Scientist: The target is the exodeoxyribonuclease 7 small subunit from Megamonas: MGRKKLTFENAMESLEEIVQQLETGDIPLNELIDKYNEGMKLSAFCLSELSRAEQIINTEITVDKDNKIVETKLNLEGE

The starting antibody Fv, with its heavy (HC) and light (LC) chains each numbered sequentially, is: VH: QVQLLQSGAELVRPGASVTLSCKASGYTFTDYDIHWVKQTPVRGLDWIGAFQIGLETQASNQKVKGRAILTADKSSSTAYMELRSLTSEDSAVYYCTRFNDELDTWVWGTGTTVTVSS VL: DVLMTQTPLSLPVSLGGQASISCRSSQSLLNVKGNNLLEWYLQKPGQSPKLLIYKGSNRFSGVPDRFSGSGSGTDFTLKISRVETEDLGVYYCFQDRRLPLTFGGGTKLEIK

Predicted starting complex, target first:
Amino acid sequence: MGRKKLTFENAMESLEEIVQQLETGDIPLNELIDKYNEGMKLSAFCLSELSRAEQIINTEITVDKDNKIVETKLNLEGE
Amino acid sequence: QVQLLQSGAELVRPGASVTLSCKASGYTFTDYDIHWVKQTPVRGLDWIGAFQIGLETQASNQKVKGRAILTADKSSSTAYMELRSLTSEDSAVYYCTRFNDELDTWVWGTGTTVTVSS
Amino acid sequence: DVLMTQTPLSLPVSLGGQASISCRSSQSLLNVKGNNLLEWYLQKPGQSPKLLIYKGSNRFSGVPDRFSGSGSGTDFTLKISRVETEDLGVYYCFQDRRLPLTFGGGTKLEIK
């Protein structure tokens, strides 16, 4: 929420920040519900962007344990 | 280019609600947040909150205590702010604004004057 | 919240004179890229705020060079040389480093 255009990269960055905040547990209850809802909507946005990219390119995009994007080629079979 | 056109002046009674509109043009509406700012002569400029159109998520200043409901209509590229339980302290000029990352500046709406009187 | 303290509240000047306005933030406005997320606005009666300076020191397009911004971190200054009647109004500093977005209390520039 702020200055940046809504893109996959910016949404992933925001999602990572929300997950970190939820894991530390230092969030008041009223803010926790809002952060959880924001995280769910960011996740849905990111998944829809990956689904759109899957239709165009044959590349799997994953996040490693250091929260970095990893590109892996994948054979996609869809009907 | 980017323009934010706001609705006209409102005269409302205490305890009522008002809905202000902010029509956006010149960009992809769902790509950016719309922020709302209140201005009074005494207190100056105060941030009310923001709505991310594409995510349909709201952030609000704790000072408004959930009285501001932010929404948008994607088909008309219009953002809305509903203020509930109005008091005389809500009499102000309300602006919508959006950050333009190509110009590194905020684009401001035309402003809407709200007058709350009995 | 980032508190923005702006001084003075009222600033009388002579035409052709100089004005200096101070803005202090309770937290650093410097982001990880080295930019100060501090803007200066002028608002004339009946108008929306108009951008003068962004990122602490960058003059916005069309703004005369007699306006200059300086400072970093928590201390910022707007200077106006050779003040003209079109410069009258209320000046605000504004930070967009953190939510809630916050503004200074304003400085009314007026002719003595």

Colleague: All structures and outcomes here are computed, not measured, with each effect judged by comparing predicted interfaces.

Scientist: What does HC Y32V do?

Colleague: Predicted binding is reduced, so the start remains the running best. The CDR-H1 tyrosine rests against target K5, and valine may be too short to support that long side chain. The variant has no reliable placement to confirm this.

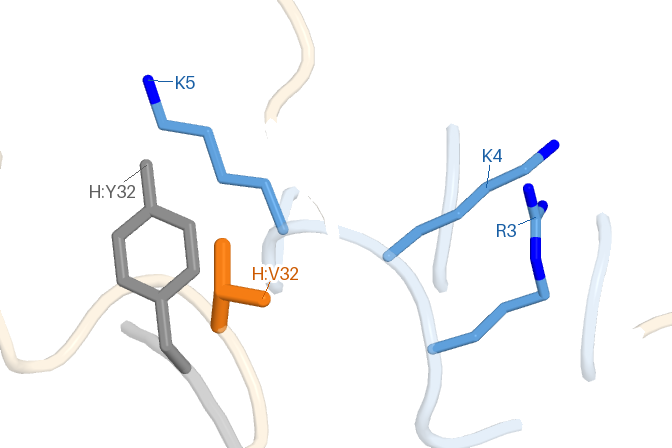
HC Y32V beside target R3, K4 and K5, with the old side chain gray, the new one orange and target residues blue. Here and below, any dashes link polar atoms that lie close in one sampled model; the description keeps to bonds found in a majority of the models.

Scientist: And HC A59M with LC L101Y?

Colleague: The pair ranks better and becomes the running best. HC 59 trades its contact with target M1 for a light touch on E38. In CDR-L3, where leucine had no steady partner, tyrosine just reaches target G2 and R3. HC L55 also gains target K41, while HC D33 and Q52 lose M1. Longer reach may help, but neither replacement can be credited alone.

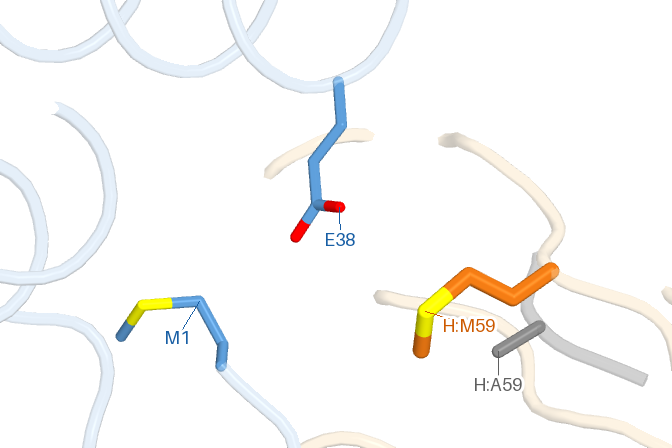
HC A59M with target M1 and E38.

Scientist: From there, what about HC G54D with LC Y101F?

Colleague: The modelled interaction gets much weaker, and the pair is dropped. The glycine grazed target L6, and the tyrosine G2 and R3. The new arrangement is uncertain, but aspartate could crowd CDR-H2 or put charge beside a hydrophobic residue, and phenylalanine removes a hydroxyl capable of hydrogen bonding.

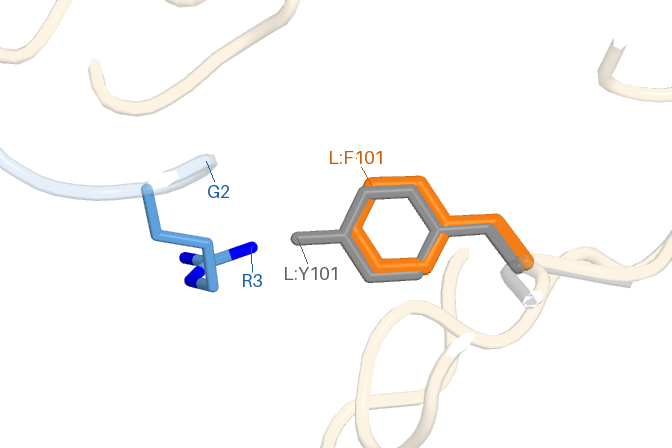
LC Y101F laid onto the earlier design's pose, with target G2 and R3.

Scientist: How do HC F99V and LC Y101P fare?

Colleague: They rank far worse than the running best. Both rings lay by target R3, with HC F99 in CDR-H3 making the fuller contact. Removing them plausibly leaves the arginine unsupported, though the variant cannot be placed with confidence.

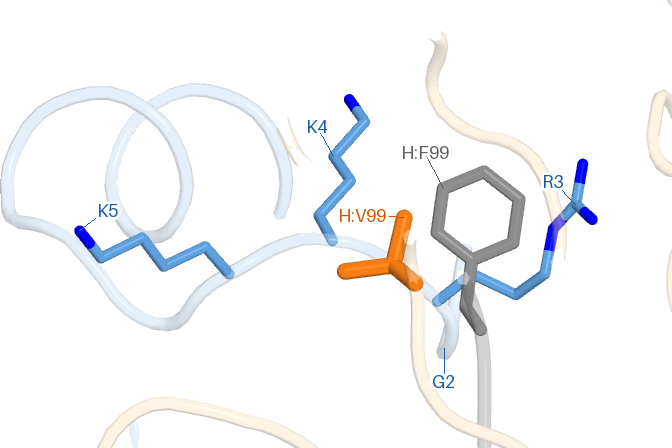
HC F99V near target G2, R3, K4 and K5.

Scientist: The next step combines HC T30L and HC Q52K.

Colleague: That is expected to reduce affinity, so neither stays. The threonine brushed target L6, and the glutamine hydrogen-bonded to target E38. Lysine might seem a natural partner for glutamate, but no dependable structure emerges to explain the loss.

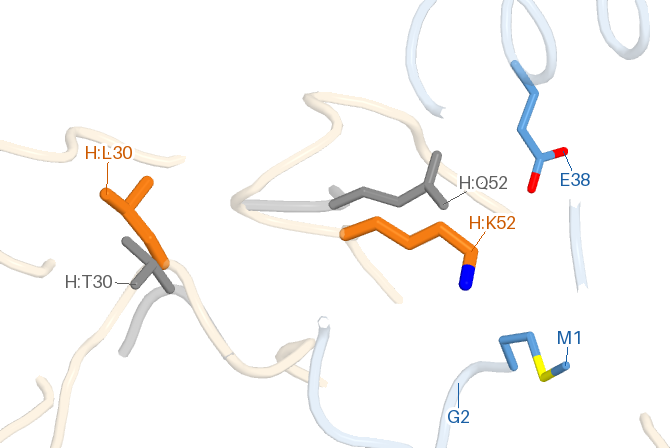
HC Q52K and T30L with target M1, G2 and E38.

Scientist: What happens with HC F99E and LC L37H?

Colleague: This ranks worse too. Both original side chains lay against target R3. Glutamate could in principle pair with arginine, but the ring's flat surface may matter more. With two replacements and an unresolved binding mode, that is tentative.

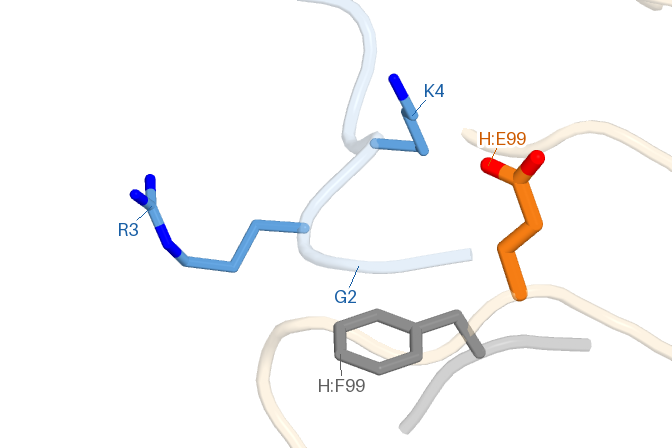
HC F99E beside target G2, R3 and K4.

Scientist: Suppose LC L37H comes with HC D104N instead?

Colleague: Predicted binding is essentially unchanged, and the running best stands. HC 104 has no stable target contact either way, and the CDR-L1 histidine gives up leucine's contact with target R3. That contact seems dispensable, which points to HC F99E as the likelier cause of the previous loss.

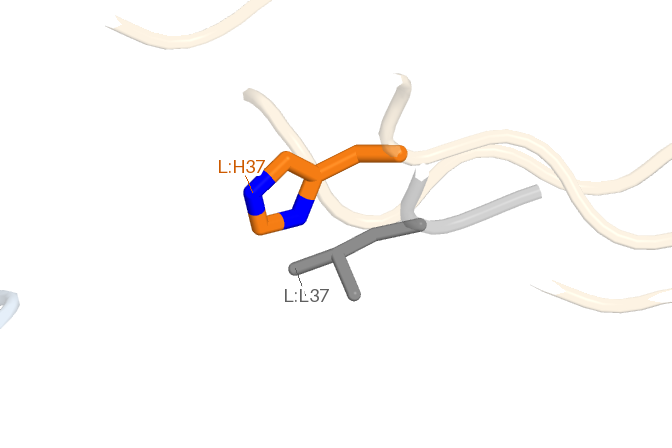
LC L37H, with the old binder laid onto the new pose and no target residue close enough to draw.

Scientist: What about HC L55D with LC Y101Q?

Colleague: Predicted binding is greatly reduced, leaving no trustworthy pose. HC L55 in CDR-H2 nestled among target L6, K41, L42 and F45, a largely hydrophobic patch where burying a carboxylate is probably costly. The glutamine also removes the ring near target G2 and R3, so the blame may be shared.

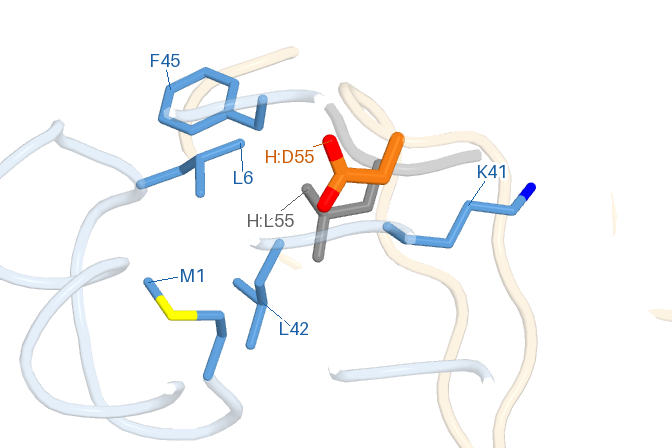
HC L55D laid onto the earlier design's pose, with target M1, L6, K41, L42 and F45.

Scientist: And HC D31Y together with LC D96N?

Colleague: The modelled interaction gets weaker, so both aspartates stay. Tyrosine keeps the contact with target K5 and the backbone hydrogen bond to L6, but loses the K5 salt bridge. Asparagine still lies against target R3, with a hydrogen bond replacing that salt bridge, and LC L37 loses R3. HC D33 gains contact with target G2 and HC D101 bonds to the K5 backbone, apparently too little to offset the lost charge pairing.

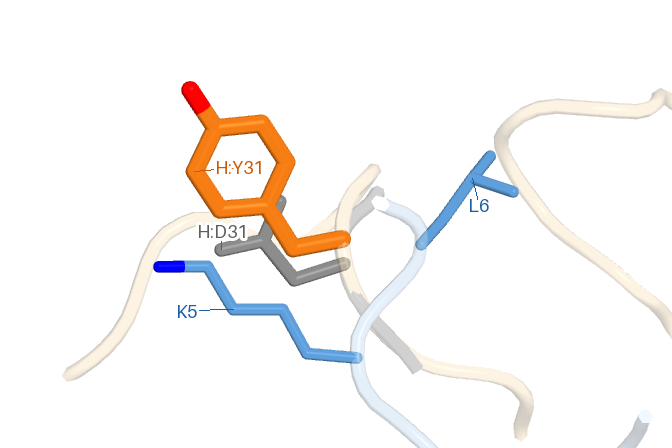
HC D31Y with target K5 and L6.

Scientist: How does HC T57V compare?

Colleague: It ranks about the same and is not adopted. Valine, similar in shape to threonine, still meets target K41, suggesting the hydroxyl matters little. Meanwhile HC D33 gains contact with target G2, and HC L55 loses K41.

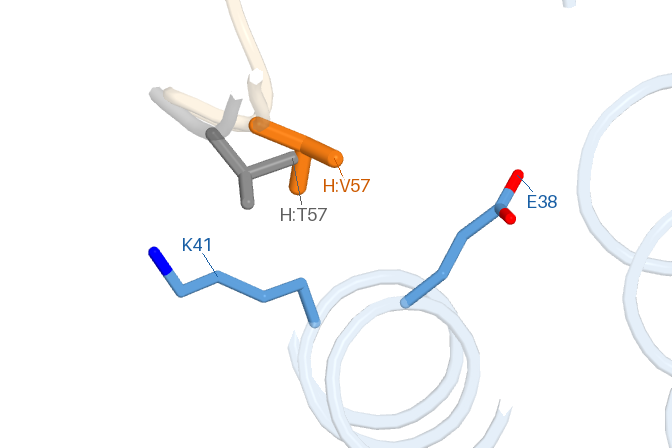
HC T57V beside target E38 and K41.

Scientist: What comes of HC Y32E plus HC Q52R?

Colleague: They are expected to reduce affinity sharply. They remove the ring lying along target K4 and K5 and the glutamine bonded to target E38. The new charges look complementary, yet no convincing complex forms, so shape may count for more at one or both sites.

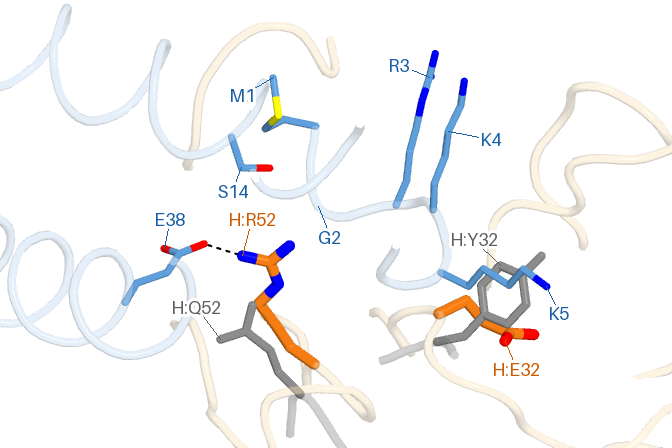
HC Q52R and Y32E with target M1, G2, R3, K4, K5, S14 and E38.

Scientist: And HC Y32T with HC F99I?

Colleague: That pair ranks far worse than the running best. Its geometry is uncertain, but short branched side chains probably cannot replace the rings against target K4, K5 and R3. This fits the earlier losses involving valine at either position.

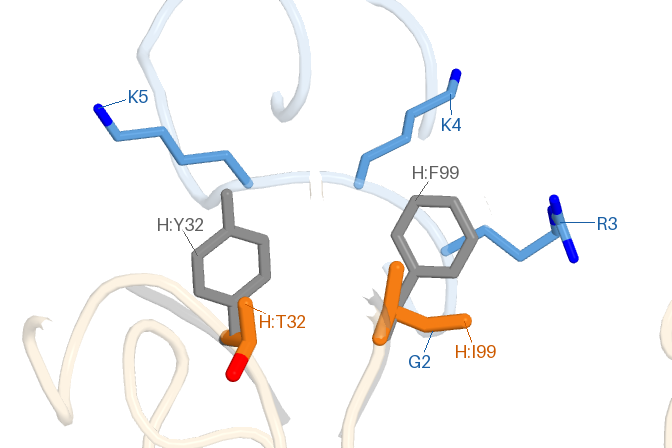
HC F99I and Y32T laid onto the earlier design's pose, with target G2, R3, K4 and K5.

Scientist: What does HC F99Y do alone?

Colleague: Predicted binding is reduced, so phenylalanine stays. Tyrosine contacts target M1 instead of R3. HC D31 loses its salt bridge to target K5, HC D33 its bond to G2, and LC L37 its contact with R3, while HC D101 gains a bond to the K5 backbone. One added hydroxyl seems enough to shift how the target's N-terminal loop sits.

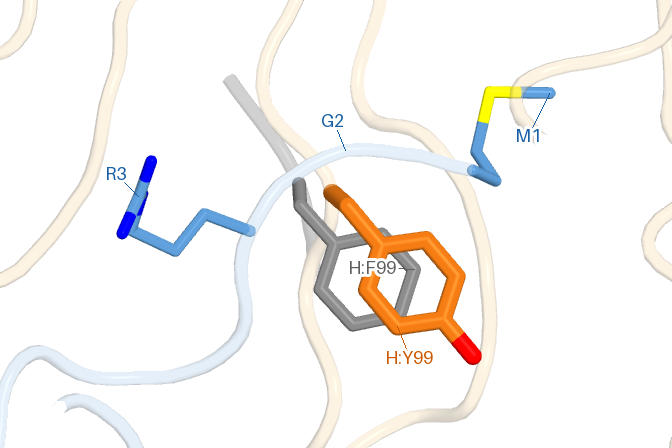
HC F99Y near target M1, G2 and R3.

Scientist: What about HC D33S?

Colleague: The modelled interaction gets stronger, making this the running best. Serine keeps the hydrogen bond to the target G2 backbone. LC Y101 now settles against target R3 and bonds to its backbone, and the HC L55 backbone bonds to target K41. In exchange, HC D31 loses its K5 salt bridge, HC Y32 loses K4, and LC L37 loosens from R3. A smaller, neutral residue may let the target loop seat better.

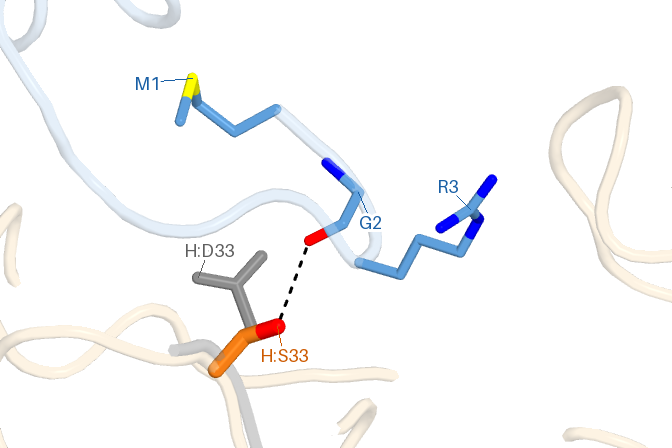
HC D33S with target M1, G2 and R3.

Scientist: On that background, how do HC L55W and LC L37I fare?

Colleague: They rank far worse and are discarded. HC L55 fitted among target L6, K41, L42 and F45, whereas LC L37 only skimmed R3. Tryptophan may be too bulky for the patch, though no reliable structure shows it.

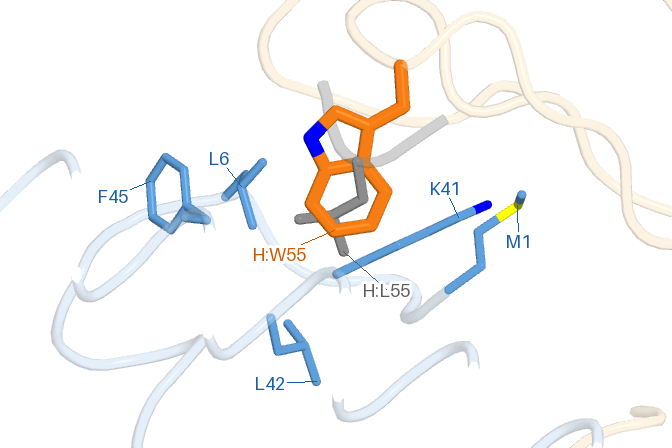
HC L55W among target M1, L6, K41, L42 and F45.

Scientist: And LC L37P by itself?

Colleague: Predicted binding is about unchanged, so leucine is retained. Proline makes the same marginal contact with target R3. Such tolerance suggests the tryptophan drove the previous loss.

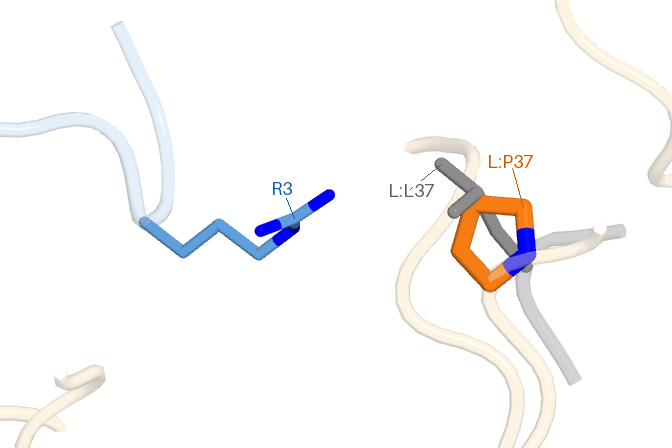
LC L37P beside target R3.

Scientist: What happens with HC I53P and HC T57L?

Colleague: Together they are expected to enhance affinity, and both are kept. Leucine holds target K41, as threonine did, and extends to E38. HC H35 gains contact with target G2, while HC L55 loses its contact and backbone bond with K41. HC 53 has no lasting target contact before or after. Leucine's reach may help, or proline may stiffen CDR-H2, but this step cannot separate them.

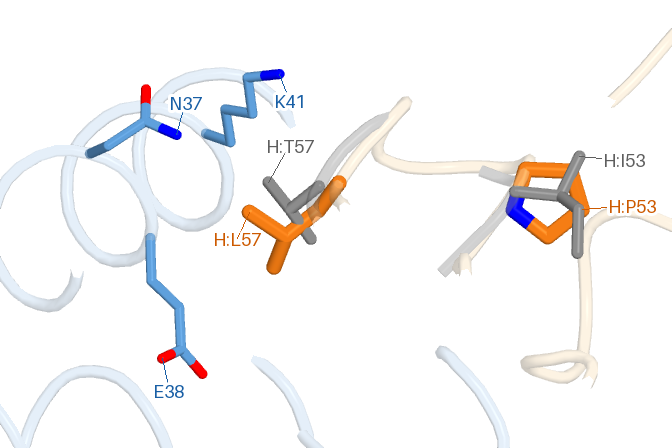
HC T57L and I53P with target N37, E38 and K41.

Scientist: Which design is best overall?

Colleague: The one carrying HC D33S, I53P, T57L and A59M with LC L101Y. It ranks far better than the start, and its interface is confidently predicted: VH: QVQLLQSGAELVRPGASVTLSCKASGYTFTDYSIHWVKQTPVRGLDWIGAFQPGLELQMSNQKVKGRAILTADKSSSTAYMELRSLTSEDSAVYYCTRFNDELDTWVWGTGTTVTVSS VL: DVLMTQTPLSLPVSLGGQASISCRSSQSLLNVKGNNLLEWYLQKPGQSPKLLIYKGSNRFSGVPDRFSGSGSGTDFTLKISRVETEDLGVYYCFQDRRLPYTFGGGTKLEIK

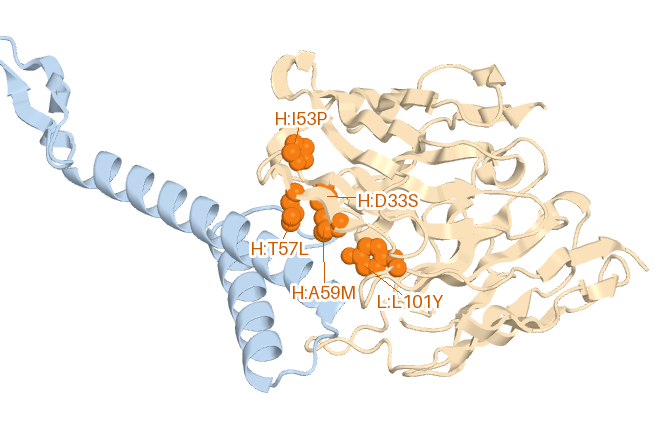
The whole final complex, with the target pale blue, the binder pale orange and side chains that differ from the start as orange spheres.

Scientist: So what does this target want from a binder?

Colleague: Along its basic N-terminal loop, the predictions favor aromatic rings with well-placed acids. HC F99, HC W106 and LC Y101 surround target R3, and LC D96 supplies a salt bridge. HC Y32 and D31 flank target K5, with D31 also bonding backbone to backbone with L6. A small, neutral serine at HC 33 suits the target G2 backbone.

On the helical face, they favor medium-sized hydrophobic side chains: HC L55 against target L42, F45 and nearby L6, and HC L57, introduced alongside P53, against target E38 and K41. The HC E56 backbone bonds to target K41, and framework HC K65 forms a salt bridge with target D34.

They argue against replacing HC Y32 or F99, even with tyrosine at 99. Less certainly, because the replacements came in pairs, they disfavor charge or bulk at HC 55, long basic residues at HC 52, and removing the acids at HC 31 and LC 96 together. LC 37 appears tolerant, and a nearby opposite charge alone is a poor guide to a replacement.